The surface this antibody covers is the target's exposed N-terminal loop (Met1 to Ser7), the start of the helix behind it (Met8, Ile11, Arg12), a loop around Asp27, and a strand running from Ile58 to Glu64. The strand offers mostly greasy and aromatic side chains. The loop and helix add positive charge at Arg4, Arg5 and Arg12, while Asp27 is negative.

The target is a bacterial DUF4258 domain-containing protein. Every structure and every verdict on binding below comes from computation, not from the laboratory.

Target sequence: MFQRRISMEDIRRVLETGEVIEEYPDDTPYPSRLILGWNGTKPLHVVIADNNEDKETIIITAYEPNQNEWESGFKRRKLE

The binder is an antibody Fv with a heavy chain (HC) and a light chain (LC), each numbered sequentially from its first residue.

Starting design: VH: QVQLVQSGAELKKPGASVKLSCKASGYTSSFLVISWVKQATGQGLEWIGEILPLFGYTYYNEKFKGRATLTADKSTSTAYMELRSLRSEDSAVYFCARTFSIHSLDIWGTGTTVTVSS VL: DIQMTQSPSSLSASVGDRVTITCKASDHNDFVFAWYQQKPGQAPRLLISGTSTLETGVPSRFSGSGTGKDYTLTISSLQPEDFATYYCQQIFIGFVTFGGGTKVEIK

Backbone model:
């Protein structure tokens, strides 16, 4: 198959049960949030934007966070 | 109001490398994602890969993995695509595009023409 | 590997005709479909995202739908400015595939 596949089911589960770990209220065109969830022991980050005018949640991207950029638990960025 | 401004046309010989740029001008989100797409003359669209400049996270089409390298400079909001060991079949227009809303490509650059000839 | 079959590869139609373009995916799970219009010498333009969501500024004569593996773009009443090539797109996170394109010519 391909490398690093993240299914829509995985994303949906993260949106339903995940934890908001960063917020960006000044992002345009819409404010955005970073959500941490898990597929078993595998961490997943999902980025969403909120179109409050149309009451719509937009999935911007998703990825498996890298230990090079994230501290253990994948909630806090490593500085630098 | 966001625009993707691409570097100018390139003329290269076989075996050379090319590095194309794509600058996001205007305001952009913290999670800008840039895709690169190849279109040879008279041909369809072929996805090369994407980059999240904030962390440098990349995904590649396996066809281009090993020859294409995606990088970014987050301080200038510029993404780069380097293609090595150029061949005549690499002659194409190369687009950058912003990934938005479930990875659809909503804003496109105007493309950079790369010509590879002896 | 994921494959996209777009049909027809080309068509000719008259102004006012209803035009339907189809894409068939090799895998029906977790697909997100988008449709693009490309005129000669231009970058592609996003028409439809999320299978059926019409992008801002796109005329209402364009619509998208899909069920299972089969997805369609419909132009309800073809106009002269709709001469273009149309591409479908399937996405998994970290993997993007385009259909082969459909060239629409106006008689």
């Amino acid at each position: 198959m391909f490398q690093r596949r993240i299914s829509m089911e995985d994303i949906r589960r993260v949106l339903e049960t995940g934890e908001v770990i960063e917020e960006y209220p000044d992002d345009t065109p819409y404010p955005s949030r970073l959500i941490l969830g898990w597929n078993g022991t595998k961490p997943l980050h999902v980025v969403i934007a909120d179109n409050n005018e149309d009451k719509e949640t937009i999935i911007i991207t998703a990825y498996e966070p890298n230990q090079n950029e994230w501290e253990s638990g994948f909630k806090r960025r490593k500085l630098e | 109001q966001v625009q993707l401004v691409q570097s100018g046309a390139e003329l290269k010989k076989p075996g050379a490398s090319v590095k194309l740029s794509c600058k996001a001008s205007g305001y952009t989100s913290s999670f800008l994602v840039i895709s690169w797409v190849k279109q040879a003359t008279g041909q369809g669209l072929e996805w090369i890969g994407e980059i999240l400049p904030l962390f440098g996270y990349t995904y590649y089409n396996e066809k281009f993995k090993g020859r294409a390298t995606l990088t970014a400079d987050k301080s200038t909001s510029t993404a780069y695509m380097e293609l090595r060991s150029l061949r005549s079949e690499d002659s194409a227009v190369y687009f950058c595009a912003r990934t938005f809303s479930i990875h659809s490509l909503d804003i496109w650059g105007t493309g950079t023409t790369v010509t590879v000839s002896s | 590997d994921i494959q996209m079959t777009q049909s027809p590869s080309s068509l000719s139609a008259s102004v006012g005709d209803r035009v339907t373009i189809t894409c068939k995916a090799s895998d029906h799970n977790d697909f997100v479909f988008a449709w693009y219009q490309q005129k000669p010498g231009q970058a592609p333009r996003l028409l439809i995202s999320g299978t059926s969501t019409l992008e801002t500024g796109v005329p209402s004569r364009f619509s998208g739908s899909g069920t299972g593996k089969d997805y369609t773009l419909t132009i309800s009443s073809l106009q002269p400015e709709d001469f273009a090539t149309y591409y479908c797109q399937q996405i998994f996170i970290g993997f993007v595939t385009f259909g082969g394109g459909t060239k629409v010519e106006i008689k």

## HC 29 and 101, LC 91 and 92

The first candidate carries four edits: HC serine 29 to glutamine, HC serine 101 to tyrosine, LC isoleucine 91 to glycine and LC phenylalanine 92 to tyrosine. In the starting design, LC Phe92 packs on the target's Arg5, the two serines make only marginal contact, and LC Ile91 has no steady contact. What is this set likely to do to binding?

Likely enhance it, and by a large predicted margin, so all four edits carry forward. HC Tyr101 now packs on the target's Tyr30 and Ile58, and LC Tyr92 adds a hydrogen bond to Arg5. The added aromatic and polar contacts probably help, though no single edit is isolated.

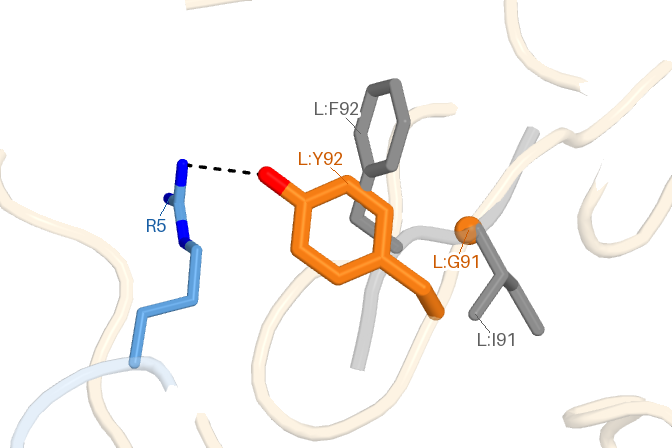
LC phenylalanine 92 to tyrosine and isoleucine 91 to glycine, near the target's Arg5 (old side chains gray, new ones orange, target residues blue). These views use one predicted model apiece and draw its polar contacts as dashes; the discussion ignores those that don't recur across predictions.

## HC 31, 55, 56 and 100

HC Phe31 packs on the target's Tyr24, Leu34, Val47 and Tyr63. HC Phe55 covers Tyr63, Glu69 and Trp70, HC Gly56 pairs backbone to backbone with Met1, and HC Phe100 packs on Pro29 and Ile60. Would phenylalanine 31 to tyrosine, phenylalanine 55 to leucine, glycine 56 to arginine and phenylalanine 100 to leucine, together, be a step backward for this binder?

Yes, predicted binding worsens greatly, and the working design stands. Tyr31 gains hydrogen bonds to Tyr63 and Arg77, but Leu55 keeps only Tyr63, Leu100 keeps only Pro29, and Arg56 finds no steady partner. The smaller leucines probably cover too little, though their share of the loss is unknown.

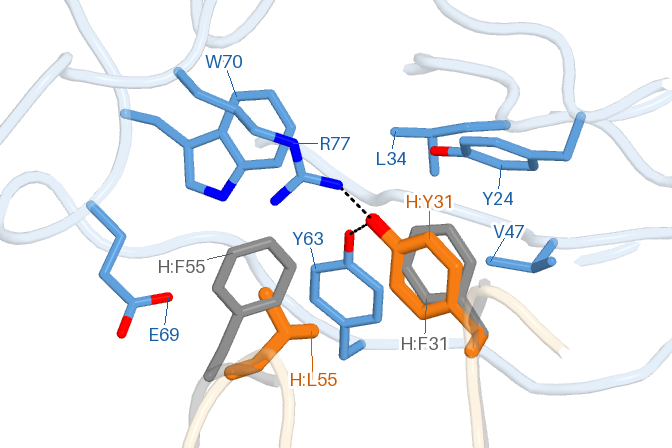
HC phenylalanine 31 to tyrosine and phenylalanine 55 to leucine, with the target's Tyr24, Leu34, Val47, Tyr63, Glu69, Trp70 and Arg77.

## HC 29, 56 and 101, LC 93

The next edits are HC glutamine 29 to asparagine, HC glycine 56 to valine, HC tyrosine 101 to tryptophan and LC isoleucine 93 to valine. LC Ile93 packs on the target's Ile59, Thr61 and Ala62, HC Tyr101 on Tyr30 and Ile58, and HC Gly56 holds Met1 by backbone. HC Gln29 makes little contact. Give a verdict: tighter, looser, or same binding?

Looser by prediction, and far so; nothing is kept. Asn29 gains a hydrogen bond to the backbone of Thr28, yet Val56 loses Met1, Trp101 loses Tyr30, and Val93 touches only Ile11 and Ala62. Valine's smaller side chain may fill the LC pocket less well.

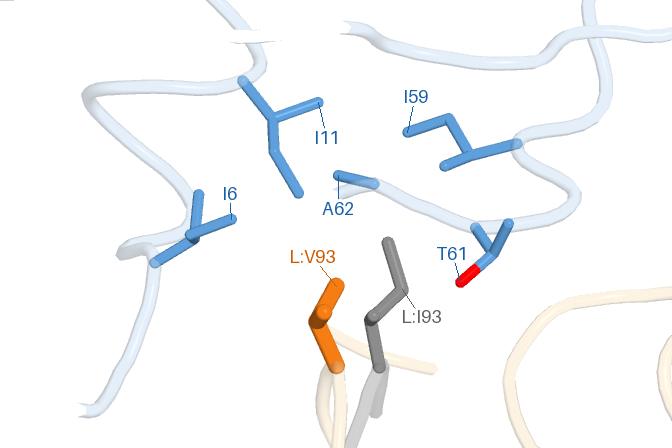
LC isoleucine 93 to valine, among the target's Ile6, Ile11, Ile59, Thr61 and Ala62.

## HC 30 and 33

HC Ser30 packs on the target's Tyr24 and hydrogen-bonds to Asp27 through both its backbone and its side chain. HC Val33 packs on Thr61. Does changing serine 30 to leucine and valine 33 to leucine disrupt the binder's association with the target?

Yes, the modelled association is severely disrupted, and the working design is unchanged. Leu33 still packs on Thr61, and Leu30 still reaches Tyr24, but both bonds to Asp27 are gone. A greasy side chain cannot replace serine's polar one beside an acid, which probably contributes.

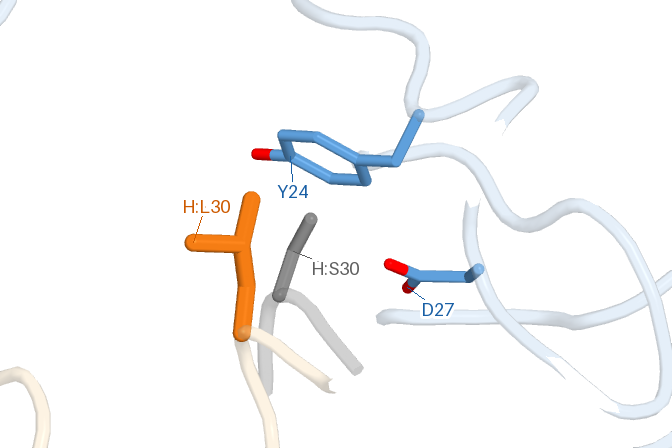
HC serine 30 to leucine, beside the target's Tyr24 and Asp27.

## HC 57, LC 31, 92 and 95

HC Tyr57 packs on the target's Met1, Gln3, Tyr63 and Pro65. LC Tyr92 packs on and hydrogen-bonds to Arg5, LC Phe95 packs on Arg5 too, and LC Phe31 has no steady contact. The edits are HC tyrosine 57 to serine, LC phenylalanine 31 to arginine, LC tyrosine 92 to phenylalanine and LC phenylalanine 95 to tyrosine. Identify their impact on the binding strength of this binder.

Predicted binding strength decreases sharply, so the set is dropped. Ser57 retains only Tyr63, Phe92 trades Arg5 for Ser7, Met8 and Ile11, and Arg31 sits near Arg5. Like charges repel, a plausible part of the problem.

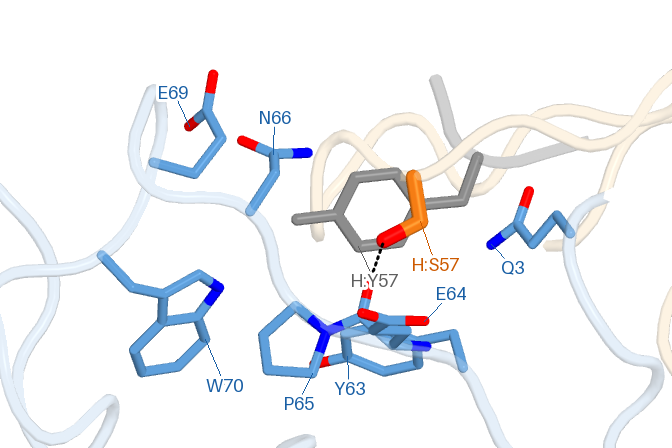
HC tyrosine 57 to serine, with the target's Gln3, Tyr63, Glu64, Pro65, Asn66, Glu69 and Trp70.

## HC 29, 101, 102 and 103

Here HC glutamine 29 becomes serine, tyrosine 101 glutamate, isoleucine 102 leucine and histidine 103 asparagine. Tyr101 packs on the target's Tyr30 and Ile58; Gln29 and Ile102 make only slight contact, and His103 none that lasts. Does this set impair binding of this binder to the target?

Yes, binding is predicted to be impaired, plainly though less drastically than in the worst candidates, and the working design stays. Leu102 gains packing on Met8 and Ile59, but Glu101 keeps only Ile58. A charged side chain suits that greasy neighbor poorly, a likely but unproven cause.

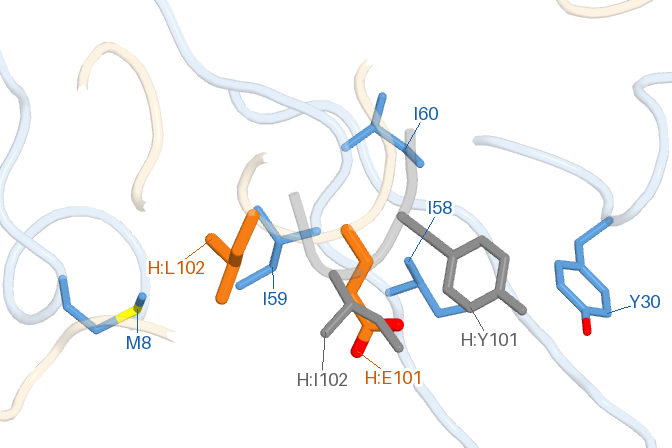
HC tyrosine 101 to glutamate and isoleucine 102 to leucine, with the target's Met8, Tyr30, Ile58, Ile59 and Ile60.

## HC 57 and 102

HC Tyr57, with its contacts to the target's Met1, Gln3, Tyr63 and Pro65, is changed to leucine, while HC isoleucine 102, close to Ile59, is changed to proline. What is the pair likely to do to binding?

Likely diminish it, by a large predicted margin; neither edit is retained. The model gives no trustworthy placement for this candidate, so its contacts cannot explain the result.

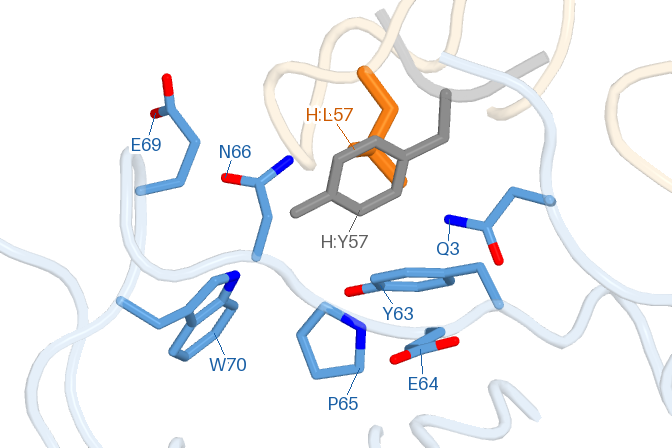
HC tyrosine 57 to leucine, with the target's Gln3, Tyr63, Glu64, Pro65, Asn66, Glu69 and Trp70.

## HC 55 and LC 92

HC Phe55 packs on the target's Tyr63, Glu69 and Trp70. LC Tyr92 packs on and hydrogen-bonds to Arg5. Would HC phenylalanine 55 to glutamine with LC tyrosine 92 to glutamate be a step backward for this binder?

No, a step forward by prediction, and a plain one; both edits join the working design. Gln55 has no steady contact, but Glu92 forms a salt bridge with Arg5 and a hydrogen bond to the backbone of Met8. Opposite charges attract, which probably outweighs the lost aromatic packing.

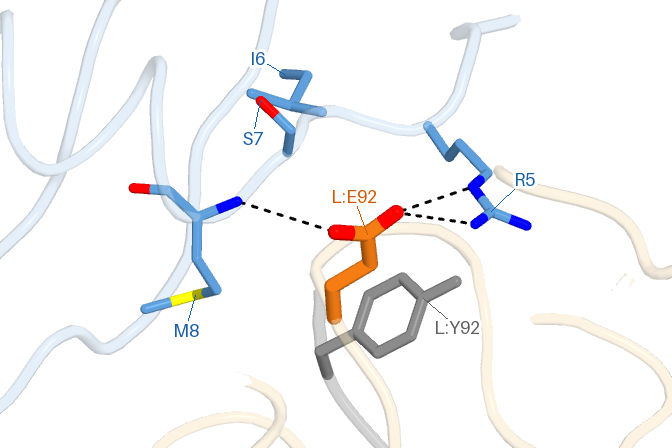
LC tyrosine 92 to glutamate, with the target's Arg5, Ile6, Ser7 and Met8.

## HC 29 and 54

HC glutamine 29, which only grazes the target's Asp27 and Thr28, becomes phenylalanine, and HC leucine 54, with no steady contact, becomes arginine. Give a verdict: tighter, looser, or same binding?

About the same, by prediction, so the working design is left as it was. Arg54 gains a salt bridge with Asp27 and packs on Tyr24, but the pose shifts, and HC Ser30 loses its backbone bond to Asp27 and its packing on Tyr24. The gain and losses may roughly cancel.

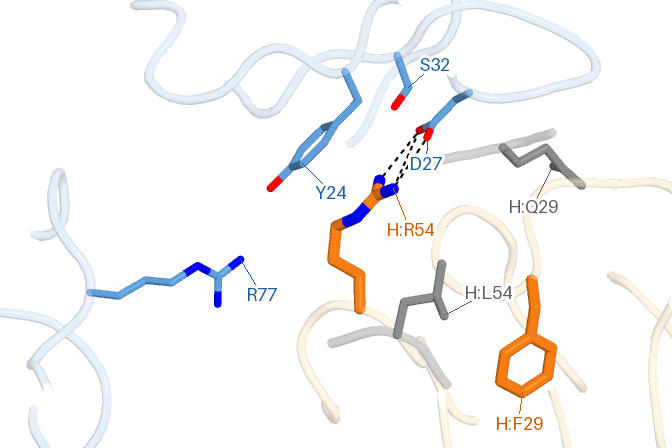
HC leucine 54 to arginine and glutamine 29 to phenylalanine, with the target's Tyr24, Asp27, Ser32 and Arg77.

## HC 30 and LC 95

HC Ser30 still holds the target's Asp27 by backbone and side chain and packs on Tyr24; LC Phe95 packs on Arg5. Does HC serine 30 to arginine, with LC phenylalanine 95 to glycine, disrupt the binder's association with the target?

Yes, the predicted association is badly disrupted, and neither edit is adopted. Arg30 forms a salt bridge with Asp27 but loses both hydrogen bonds, while Gly95 hardly meets Arg5. Glycine has no side chain to pack there, a possible factor.

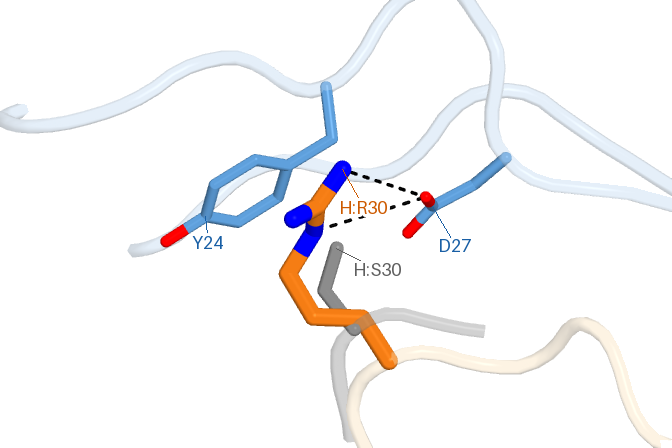
HC serine 30 to arginine, beside the target's Tyr24 and Asp27.

## HC 56 and 58

HC Thr58 pairs backbone to backbone with the target's Met1 and Gln3, and HC Gly56 lies lightly against Met1. Identify the impact of glycine 56 to lysine and threonine 58 to lysine on the binding strength of this binder.

Binding strength is predicted to fall steeply; the working design remains. Lys58 has no steady contact, and Lys56 only skims Glu69. Losing the backbone pairing probably matters, though the edits are not separated.

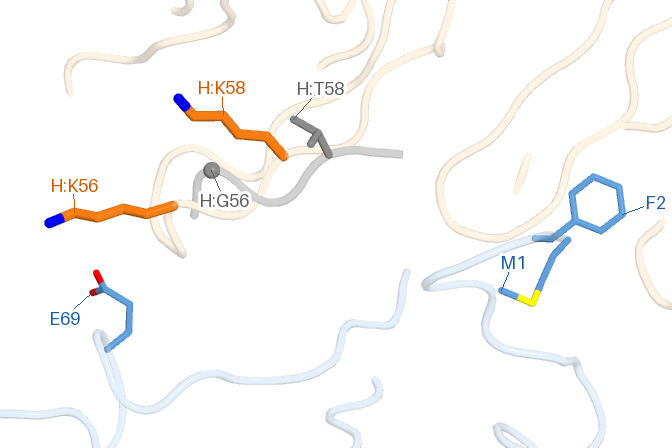
HC threonine 58 to lysine and glycine 56 to lysine, with the target's Met1, Phe2 and Glu69.

## HC 30, 52 and 57, LC 95

Four edits come next: HC serine 30 to leucine, HC leucine 52 to phenylalanine, HC tyrosine 57 to glutamate and LC phenylalanine 95 to tyrosine. Ser30 bonds to the target's Asp27, Leu52 packs on Tyr63, Tyr57 on Gln3 and Tyr63, and Phe95 on Arg5. Does the set impair binding of this binder to the target?

Yes, binding is predicted to be heavily impaired, and none of it is kept. With no reliable pose, the new contacts remain unknown and offer no explanation.

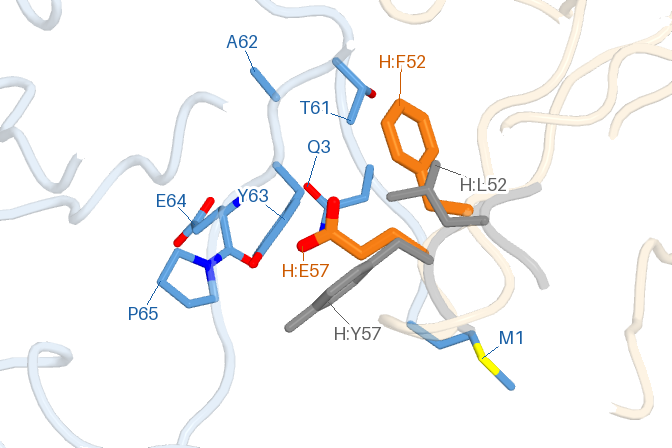
HC tyrosine 57 to glutamate and leucine 52 to phenylalanine, with the target's Met1, Gln3, Thr61, Ala62, Tyr63, Glu64 and Pro65.

## HC 30 and LC 93

LC Ile93 pairs backbone to backbone with the target's Ile6 and packs on Ile6, Ile11, Thr61 and Ala62. HC Ser30 has its two bonds to Asp27. What are HC serine 30 to tyrosine and LC isoleucine 93 to methionine likely to do to binding?

Likely diminish it, again by a large predicted margin, so the working design holds. Tyr30 keeps its backbone bond to Asp27 and gains one to Arg77, but Met93 loses the pairing with Ile6 and the packing on Ile11. Those losses may outweigh the gain.

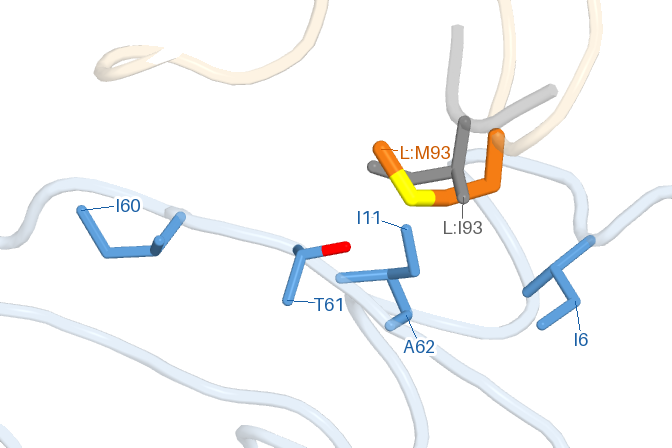
LC isoleucine 93 to methionine, with the target's Ile6, Ile11, Ile60, Thr61 and Ala62.

## HC 57 and 102, a second pairing

HC Tyr57 packs on the target's Gln3 and Tyr63. HC Ile102 packs on Met8 and Ile59 and pairs by backbone with Ile59. Would tyrosine 57 to glutamate plus isoleucine 102 to tryptophan be a step backward for this binder?

Yes, predicted binding worsens greatly, and both edits are set aside. Glu57 hydrogen-bonds to Asn66 but loses Gln3; Trp102 keeps the backbone pairing but gives up Met8 for Glu56 and Ile58. Glutamate lacks tyrosine's aromatic ring, perhaps part of the cost.

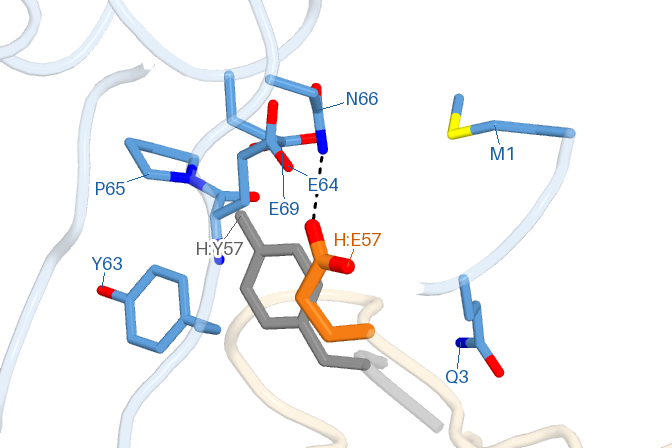
HC tyrosine 57 to glutamate, with the target's Met1, Gln3, Tyr63, Glu64, Pro65, Asn66 and Glu69.

## HC 29 and 57, LC 30 and 93

The edits are HC glutamine 29 to glutamate, HC tyrosine 57 to phenylalanine, LC aspartate 30 to serine and LC isoleucine 93 to phenylalanine. Gln29 touches little, Tyr57 packs on the target's Gln3 and Tyr63, Asp30 forms a salt bridge with Arg12, and Ile93 sits among Ile6, Ile11, Thr61 and Ala62. Give a verdict: tighter, looser, or same binding?

Looser, by a wide predicted margin, and the working design is unchanged. No dependable pose emerges, so the contacts are silent on why. Serine's lack of charge would cost the salt bridge with Arg12, but that is only one possible cause.

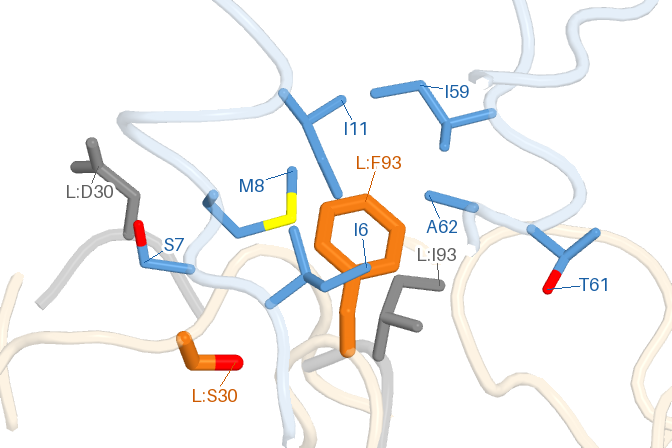
LC isoleucine 93 to phenylalanine and aspartate 30 to serine, with the target's Ile6, Ser7, Met8, Ile11, Ile59, Thr61 and Ala62.

## What this target wants from a binder

The best design overall is the one that gained HC Gln55 and LC Glu92 on top of the first candidate's edits. It is predicted to bind far better than the start.

Final design: VH: QVQLVQSGAELKKPGASVKLSCKASGYTQSFLVISWVKQATGQGLEWIGEILPLQGYTYYNEKFKGRATLTADKSTSTAYMELRSLRSEDSAVYFCARTFYIHSLDIWGTGTTVTVSS VL: DIQMTQSPSSLSASVGDRVTITCKASDHNDFVFAWYQQKPGQAPRLLISGTSTLETGVPSRFSGSGTGKDYTLTISSLQPEDFATYYCQQGEIGFVTFGGGTKVEIK

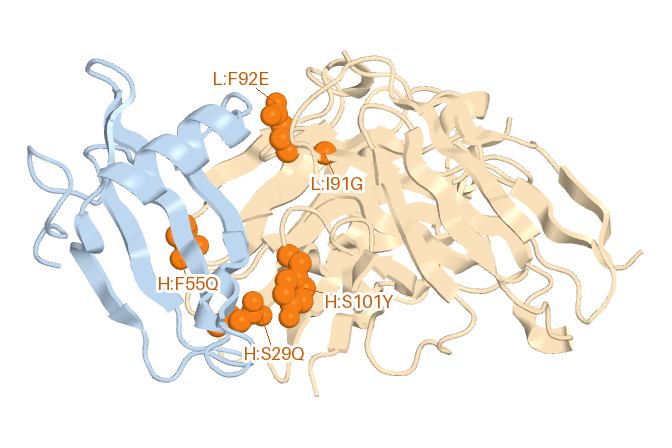
The whole final complex, target pale blue and binder pale orange, with side chains that differ from the start as orange spheres.

The predictions favor negative charge from the LC against the target's basic patch: Glu92 on Arg5 and Asp30 on Arg12. At LC 93 they favor isoleucine among the target's greasy residues; valine, methionine and phenylalanine all appeared in far weaker candidates.

On the HC, small, polar Ser30 suits Asp27, and leucine, arginine and tyrosine all came with heavy predicted losses. Tyr57 looks similarly valuable, since serine, leucine, glutamate and phenylalanine fared no better there. Tyr101 suits the Tyr30 and Ile58 region better than tryptophan or glutamate seems to. The backbone pairing at Thr58 also looks worth protecting, and bulk at Gly56 worth avoiding. Position 55 is more forgiving: glutamine sits in the best design despite making no steady contact.

Nearly all these edits traveled in company, so each position's own share stays uncertain. What to avoid, on this evidence, is positive charge near Arg5, and trading established contacts for a single new one.